Biochemist: The target is a DUF1918 domain-containing protein from Micrococcaceae, possibly just one domain of it: MEAQRVSTGQLRIGDHIEAWHRGKLFHRGRVTDVVPALELFWILDARTGTRKLLDPEALEIRHVEDPAQPLNRLSPA

The starting binder is a nanobody: QVQLVESGGGLVQPGGSLRLSCAASGFTLSNYIVAWFRQAPGKEREGVSWLSSSGDASTYVDSVKDRFTISRHNANNTVYLQMNMLKPEDTAIYYCAASKTARRLVTGIPADYWGQGTQVTVSS

In silico complex, binder last:
């Protein structure tokens, strides 16, 4: 049981996550939809720009800060 | 004697519609999550849509969203894929699959049951 492993009940649209398996990063992106009845969720994959359907029981999901979000943007938009 | 059987494929013009059926025999689909997959020539099999065992929750890949609708009729032990506004890119063999867990229908792990497939060809 992983201390950082999450279930679909702990995921919200807009969360930034990484999906890991056996010490390797497989996906990183922003949660765009959660389908609790299927225990699955969608991310917008940051690397590919396409949506991926993920199973939080199959991958170790870690909440992370938005790597693309500027830190309260010190420059104009 | 346990099997899933797809039907309803065929040749259709772009913009047309088809309704695929996936009938189970030898087991009861109501306890299973069901998904449709497709495989175009020279490509890997890809998931298209997923439906909860209750039929209340469904989800789709973006390329078919708003054009395809997955549904189930548990009394007939059958799942359907209504495909509207078909495009040449939808040409593929379509398979239904059933599993008690979603992971087998997402991660490439073989599902508990697979159908033999039905051909859909979208061409003028």
């Amino acid at each position: 049981m992983e201390a950082q492993r999450v279930s679909t009940g702990q995921l919200r649209i807009g969360d930034h996550i990484e999906a890991w398996h056996r010490g390797k990063l497989f996906h990183r992106g922003r949660v765009t939809d959660v389908v609790p009845a299927l225990e699955l969720f969608w991310i917008l994959d940051a690397r590919t720009g396409t949506r991926k359907l993920l199973d939080p029981e199959a991958l170790e999901i870690r909440h992370v800060e938005d790597p693309a979000q500027p830190l309260n943007r010190l420059s104009p938009a | 004697q346990v099997q899933l059987v797809e039907s309803g494929g065929g040749l259709v013009q772009p913009g047309g519609s088809l309704r695929l059926s996936c009938a189970a025999s030898g087991f009861t689909l109501s306890n299973y999550i069901v998904a449709w997959f497709r495989q175009a020539p020279g490509k890997e099999r890809e998931g298209v849509s997923w439906l909860s065992s209750s039929g209340d929750a469904s989800t789709y890949v973006d390329s078919v969203k708003d054009r395809f609708t997955i549904s189930r009729h548990n009394a007939n032990n059958t799942v359907y894929l209504q495909m509207n506004m078909l495009k040449p890119e939808d040409t593929a063999i379509y398979y239904c699959a059933a599993s008690k867990t979603a992971r087998r229908l997402v991660t490439g792990i073989p599902a508990d049951y697979w159908g033999q497939g039905t051909q859909v060809t979208v061409s003028s």

Where do they meet?

Structural biologist: At a hydrophobic patch formed by the target's Leu38, Leu40, Trp42 and Leu53, with Arg51 and Asp55 alongside. The binder covers it with Ile33 from CDR1, Trp50, Ser52 and Thr59 from CDR2, and Ala102 and Val106 from CDR3. Its Asp62 and Arg103 form salt bridges with target Arg51 and Asp55, respectively. Numbering is sequential along each chain, with no antibody scheme. Every structure and binding verdict here is computed, not measured.

Biochemist: What do Thr59Ile and Val106Glu together do to affinity?

Structural biologist: They reduce predicted affinity sharply, leaving no reliable pose. Thr59 hydrogen-bonds to target Trp42, which an isoleucine side chain cannot do. Val106 rests on target Leu40 and Leu53, an oily setting for a charged glutamate. Either mutation could be responsible.

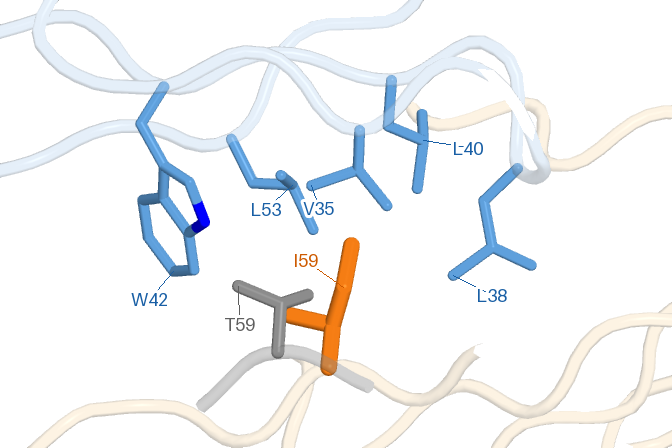
Thr59Ile near target Leu38, Trp42 and Leu53, with the old side chain gray, the new one orange and target residues blue. Dashes in these pictures mark polar contacts in a single prediction; the text follows the consensus of the predictions, so the two can differ.

Biochemist: Is binding better after Ile33Pro with Thr107Gly, or not?

Structural biologist: Not better; it is predicted to be about the same. Ile33's contact with target Leu38 goes, but the binder's Ala102 now meets that leucine, perhaps compensating. In CDR3, Thr107 only grazes the target and glycine makes no lasting contact. The starting design remains the current lead.

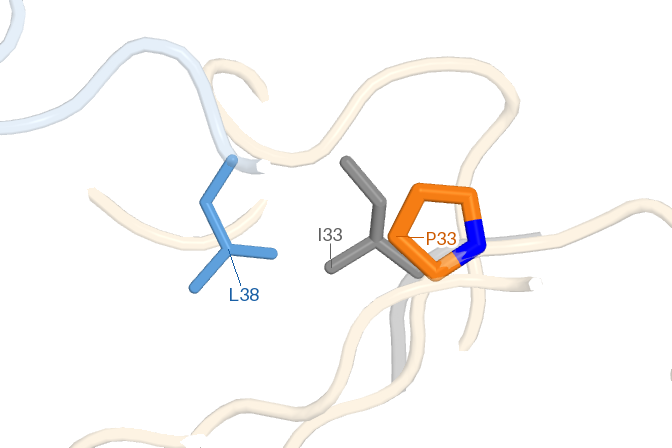
Ile33Pro beside target Leu38.

Biochemist: Does Thr59Phe improve binding?

Structural biologist: No, it makes predicted binding far worse, and the mutant cannot be placed with confidence. Phenylalanine replaces the hydroxyl with a bulky ring, so the lost hydrogen bond to target Trp42, crowding, or both may be to blame.

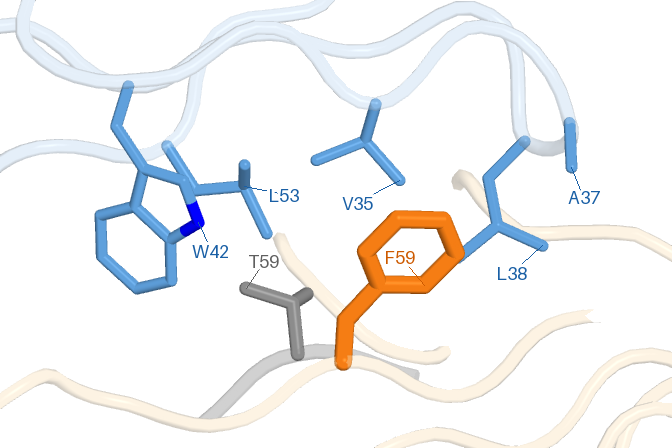
Thr59Phe among target Val35, Leu38, Trp42 and Leu53.

Biochemist: Can you tell me whether Ile33Ala damages the interface?

Structural biologist: No, it is predicted to benefit binding, and this mutant becomes the current lead. Alanine gives up the contact with target Leu38, but the binder's Thr59 and Ala102 pick it up, Ala102 leaving target Leu40. Arg103 also reaches target Glu39. A smaller side chain may let the loops settle better, though the proline mutant shares some of these changes without the gain.

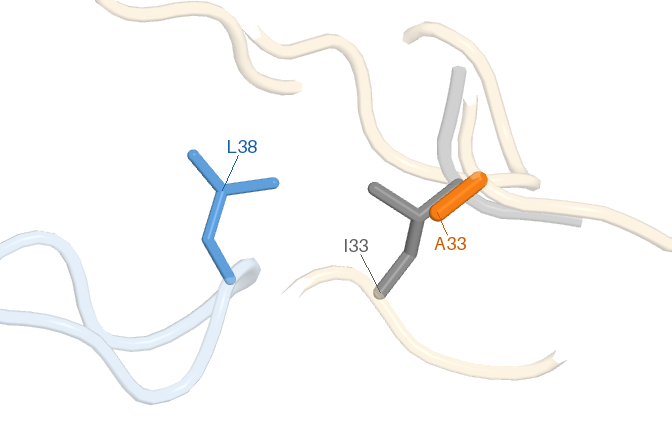
Ile33Ala beside target Leu38.

Biochemist: Is Ser52Tyr with Thr59Val bad news for binding?

Structural biologist: Yes, predicted binding suffers badly, and no convincing complex forms. Ser52 just brushes target Ala37 and Leu38, where tyrosine may not fit, while valine lacks the hydroxyl for bonding to target Trp42. This mutant cannot separate the two effects.

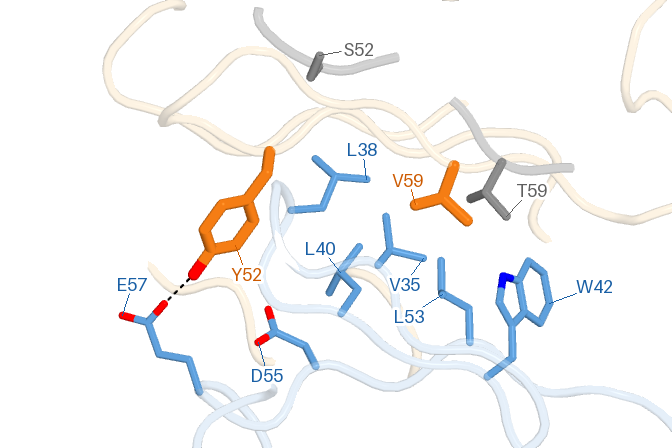
Ser52Tyr and Thr59Val with target residues including Leu38, Leu40, Trp42 and Leu53.

Biochemist: What happens to affinity with Thr59Arg and Ile109Arg?

Structural biologist: Predicted affinity falls steeply, and the pose is again uncertain. Ile109, in CDR3, has no regular target contact to lose. At 59, a long, charged side chain replaces one fitted against target Leu38 and Trp42. That is the likelier culprit, though an effect of Arg109 on its loop cannot be excluded.

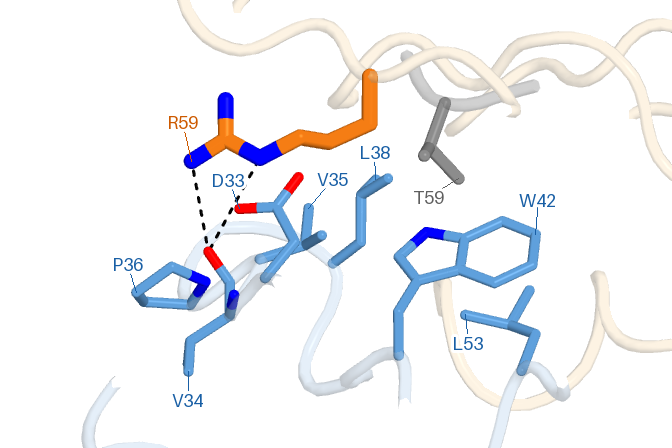
Thr59Arg near target Val35, Leu38, Trp42 and Leu53.

Biochemist: Is binding better after Val106Leu?

Structural biologist: Better, yes, in the prediction. Leucine keeps valine's contacts with target Leu40 and Leu53 and extends to Asp55, while the binder's Arg103 comes away from Leu40. The extra carbon probably fills this edge of the patch more completely. Leu106 joins Ala33 in the current lead.

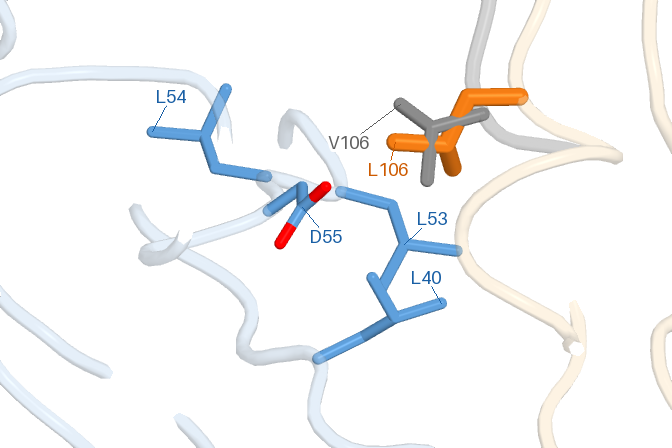
Val106Leu against target Leu40, Leu53, Leu54 and Asp55.

Biochemist: Does Ser58Thr improve binding?

Structural biologist: No, binding is predicted to worsen. Ser58, in CDR2, makes no steady contact, and threonine only skims target Val35. The binder's Ala57 gains target Ala37, but Arg103 loses its packing against Glu39. The added methyl may nudge the loop, though the contacts give no clear cause.

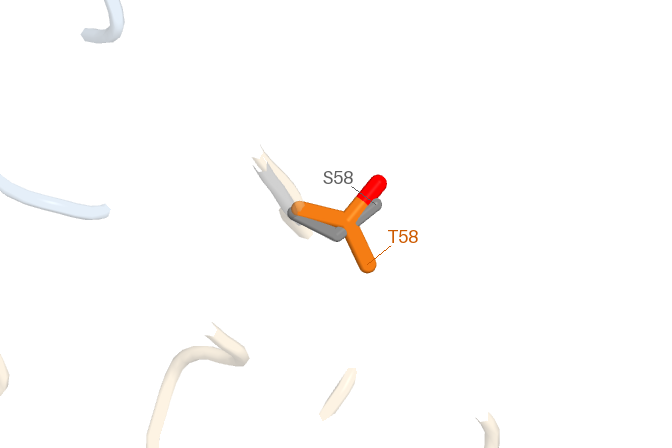
Ser58Thr, with no target residue close enough to draw.

Biochemist: Does Trp50Phe damage the interface?

Structural biologist: Yes, modelled binding suffers. Trp50 lies against target Trp42 and Leu53; phenylalanine keeps Leu53 but trades Trp42 for Leu38 and Leu40. The pose shifts, bringing binder residues 44, 46 and 47 onto the target, while Ala102 leaves target Leu38 and Arg103 stops packing on Glu39. The larger indole seems to hold the nanobody in a better position.

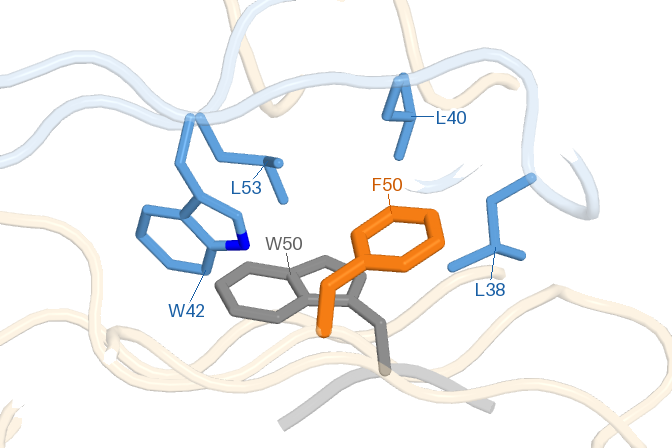
Trp50Phe among target Leu38, Leu40, Trp42 and Leu53.

Biochemist: Is Ser52Ala bad news for binding?

Structural biologist: No, the prediction is neutral. Serine's light touch on target Ala37 and Leu38 becomes firmer packing on Ala37 alone. The hydroxyl appears dispensable, but the current lead keeps its serine.

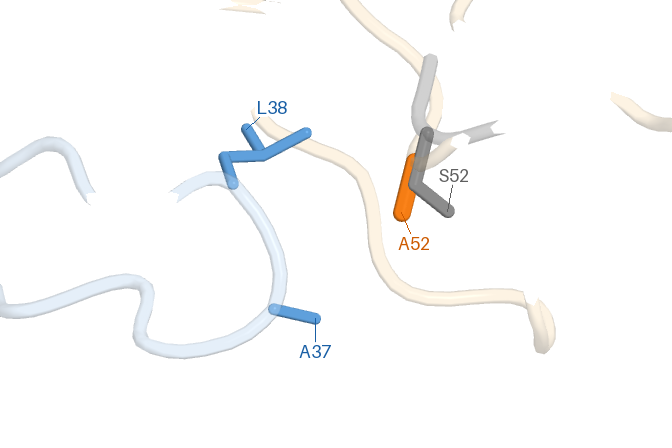
Ser52Ala beside target Ala37 and Leu38.

Biochemist: What does Thr59Asn do to affinity?

Structural biologist: It greatly reduces predicted affinity, with no dependable pose. Asparagine can form hydrogen bonds, so polarity alone is evidently insufficient. Threonine probably puts its hydroxyl just where target Trp42 needs it while also offering a methyl to the hydrophobic surroundings.

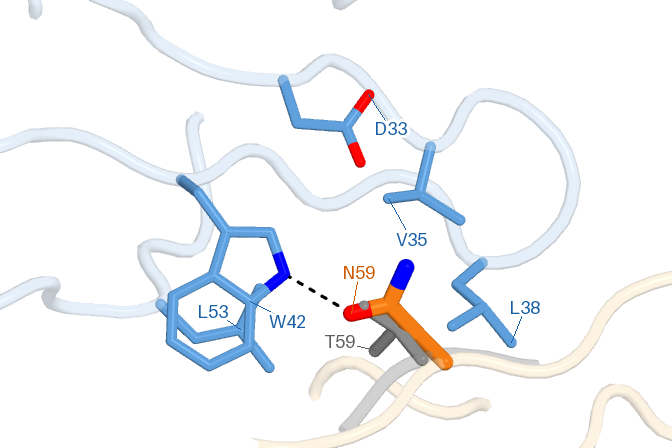
Thr59Asn near target Val35, Leu38, Trp42 and Leu53.

Biochemist: Is binding better after Ser54Asn, or not?

Structural biologist: Not better; essentially unchanged in the model. Neither serine nor asparagine at this CDR2 position holds a contact with the target, so exchanging one small polar residue for another plausibly matters little. The mutation is not kept.

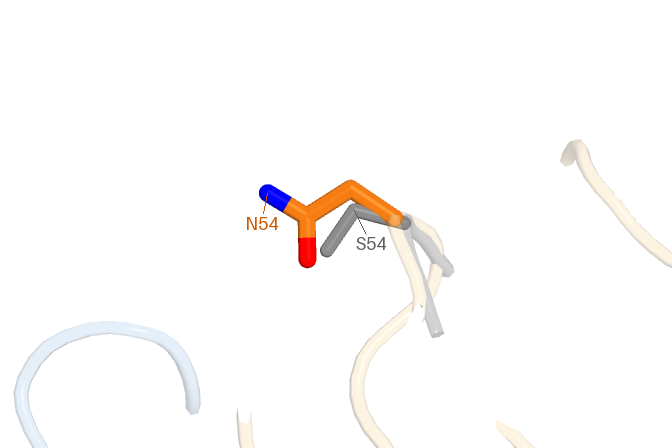
Ser54Asn, with no target residue near enough to show.

Biochemist: Does Leu106Met improve binding?

Structural biologist: No, predicted binding is much worse. Methionine still touches target Leu40 and Leu53 but loses Asp55. Valine lacks that contact too, so it hardly explains so large a drop. A branched, less flexible side chain may simply fit better here.

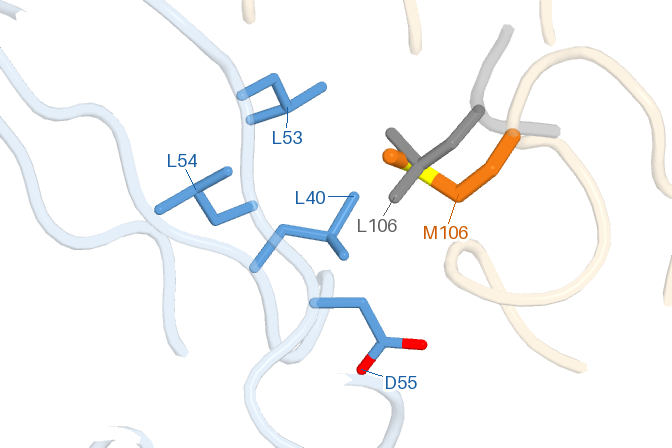
Leu106Met against target Leu40, Leu53, Leu54 and Asp55.

Biochemist: Can you tell me whether Leu51Phe damages the interface?

Structural biologist: No, binding is expected to hold about level. This CDR2 residue has only a glancing contact with target Leu38, whether leucine or phenylalanine, so the ring seems to add nothing. The current lead keeps leucine.

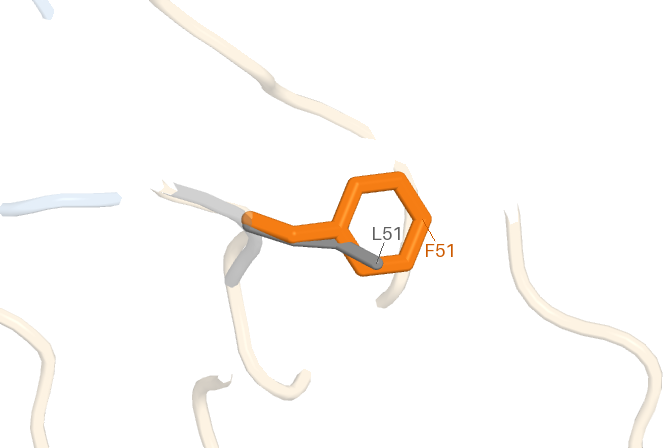
Leu51Phe, with no target residue within drawing range.

Biochemist: Is Thr59Trp bad news for binding?

Structural biologist: Yes, very bad in the prediction, which finds no trustworthy pose. Tryptophan has a hydrogen-bond donor, but on a large, rigid ring that is unlikely to reproduce threonine's close fit against target Leu38 and Trp42.

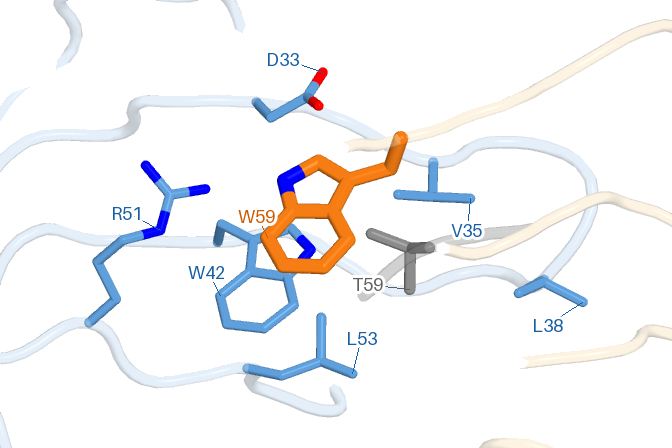
Thr59Trp among target Val35, Leu38, Trp42, Arg51 and Leu53.

Biochemist: What does Arg103Trp do to affinity?

Structural biologist: It cuts predicted affinity heavily. In the current lead, Arg103 lies among target Glu39, Asp55 and Glu57, forming salt bridges with Glu39 and Asp55. Tryptophan keeps only packing against Asp55, and target Leu38 exchanges the binder's Thr59 for Ser52. This acidic cluster apparently needs a positive partner.

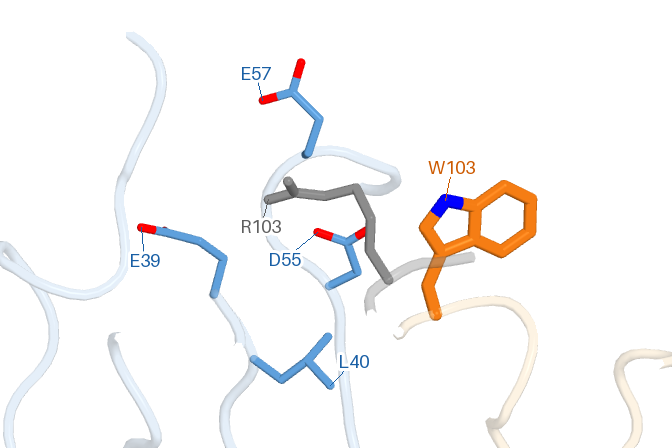
Arg103Trp near target Glu39, Leu40, Asp55 and Glu57.

Biochemist: Is binding better after Ser52Ala with Pro110Gly?

Structural biologist: Yes, it is predicted to be better, and both mutations enter the current lead. Ala52 packs against target Ala37 and Leu38. The binder's Trp50 gains Leu38, Thr59 moves from Leu38 to target Val35, and Arg103 forms a backbone-to-backbone hydrogen bond with Leu38. Ser52Ala alone is neutral, so the gain seems to need Gly110, by itself or in combination. Neither proline nor glycine there has a steady target contact; perhaps glycine lets CDR3 settle differently.

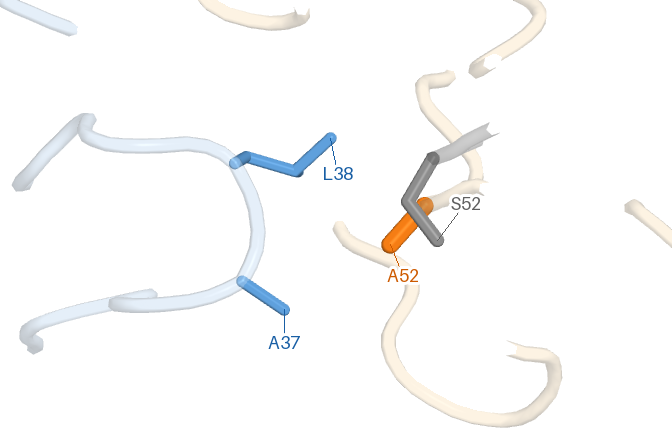
Ser52Ala next to target Ala37 and Leu38.

Biochemist: Does Trp50Glu improve binding?

Structural biologist: No, computed binding is far worse, and the nanobody has no well-defined placement. Trp50 now spans target Leu38, Trp42 and Leu53. Glutamate removes that broad surface and would put a charge against hydrophobic residues, probably at a high cost in lost hydration.

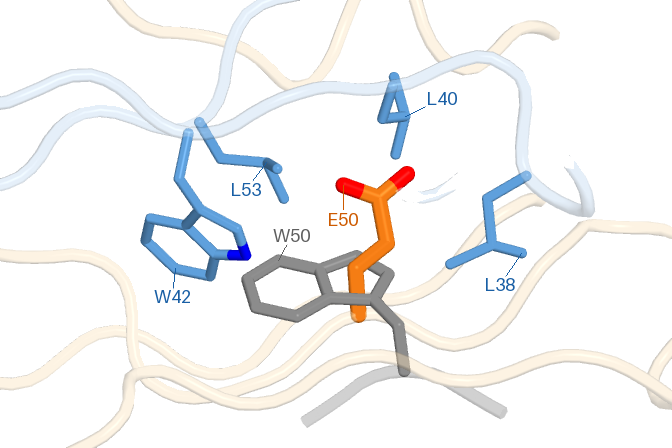
Trp50Glu facing target Leu38, Leu40, Trp42 and Leu53.

Biochemist: Does Thr59Val on its own damage the interface?

Structural biologist: Yes, predicted binding suffers severely. Valine has nearly threonine's shape, keeps target Val35 and Trp42, and even adds Leu38 and Leu53, but the hydrogen bond to Trp42 is gone. The binder's Arg103 gains a salt bridge with target Glu57 while losing its backbone bond to Leu38 and its contact with Leu40. This is the clearest sign that the hydroxyl matters and that extra packing cannot replace it.

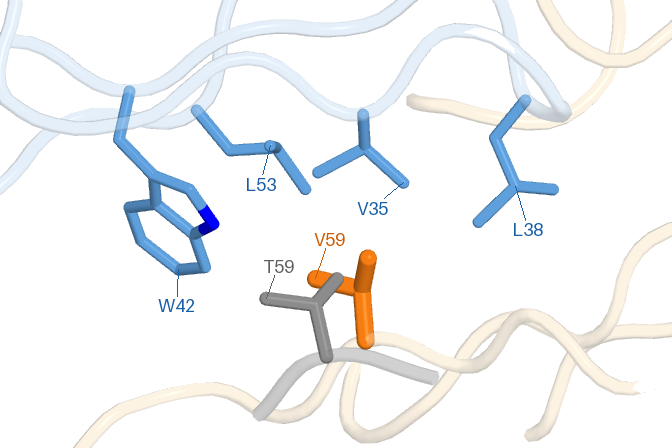
Thr59Val against target Val35, Leu38, Trp42 and Leu53.

Biochemist: Which design comes out best overall?

Structural biologist: The one carrying Ile33Ala, Ser52Ala, Val106Leu and Pro110Gly. It has a confidently modelled interface and is predicted to bind far better than the start.

Its sequence is: QVQLVESGGGLVQPGGSLRLSCAASGFTLSNYAVAWFRQAPGKEREGVSWLASSGDASTYVDSVKDRFTISRHNANNTVYLQMNMLKPEDTAIYYCAASKTARRLLTGIGADYWGQGTQVTVSS

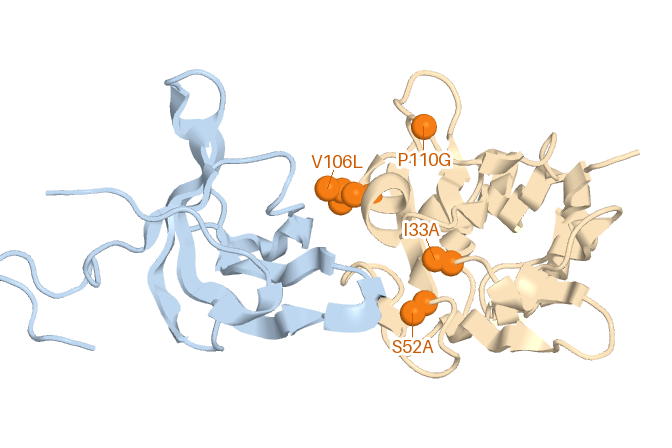
The whole final complex, with the target pale blue, the binder pale orange and side chains that differ from the start as orange spheres.

Biochemist: So what does this target want from a binder?

Structural biologist: The predictions favor a closely fitted hydrophobic surface with well-placed polar groups. On the binder, that means threonine at 59 to hydrogen-bond with target Trp42; every mutant that replaces it fares far worse. It means tryptophan at 50 across target Leu38, Trp42 and Leu53, leucine at 106 against target Leu40 and Leu53, and arginine at 103 among target Glu39, Asp55 and Glu57. Binder Asp62 also pairs with target Arg51, though no mutant tests its value.

Around that core, the predictions favor small residues: alanine at 33, and alanine at 52 together with glycine at 110. They argue against putting charge on the hydrophobic patch, shrinking the ring at 50 or losing the positive charge at 103. Even conservative-looking swaps are best avoided at the key positions, notably valine for Thr59 and methionine for Leu106.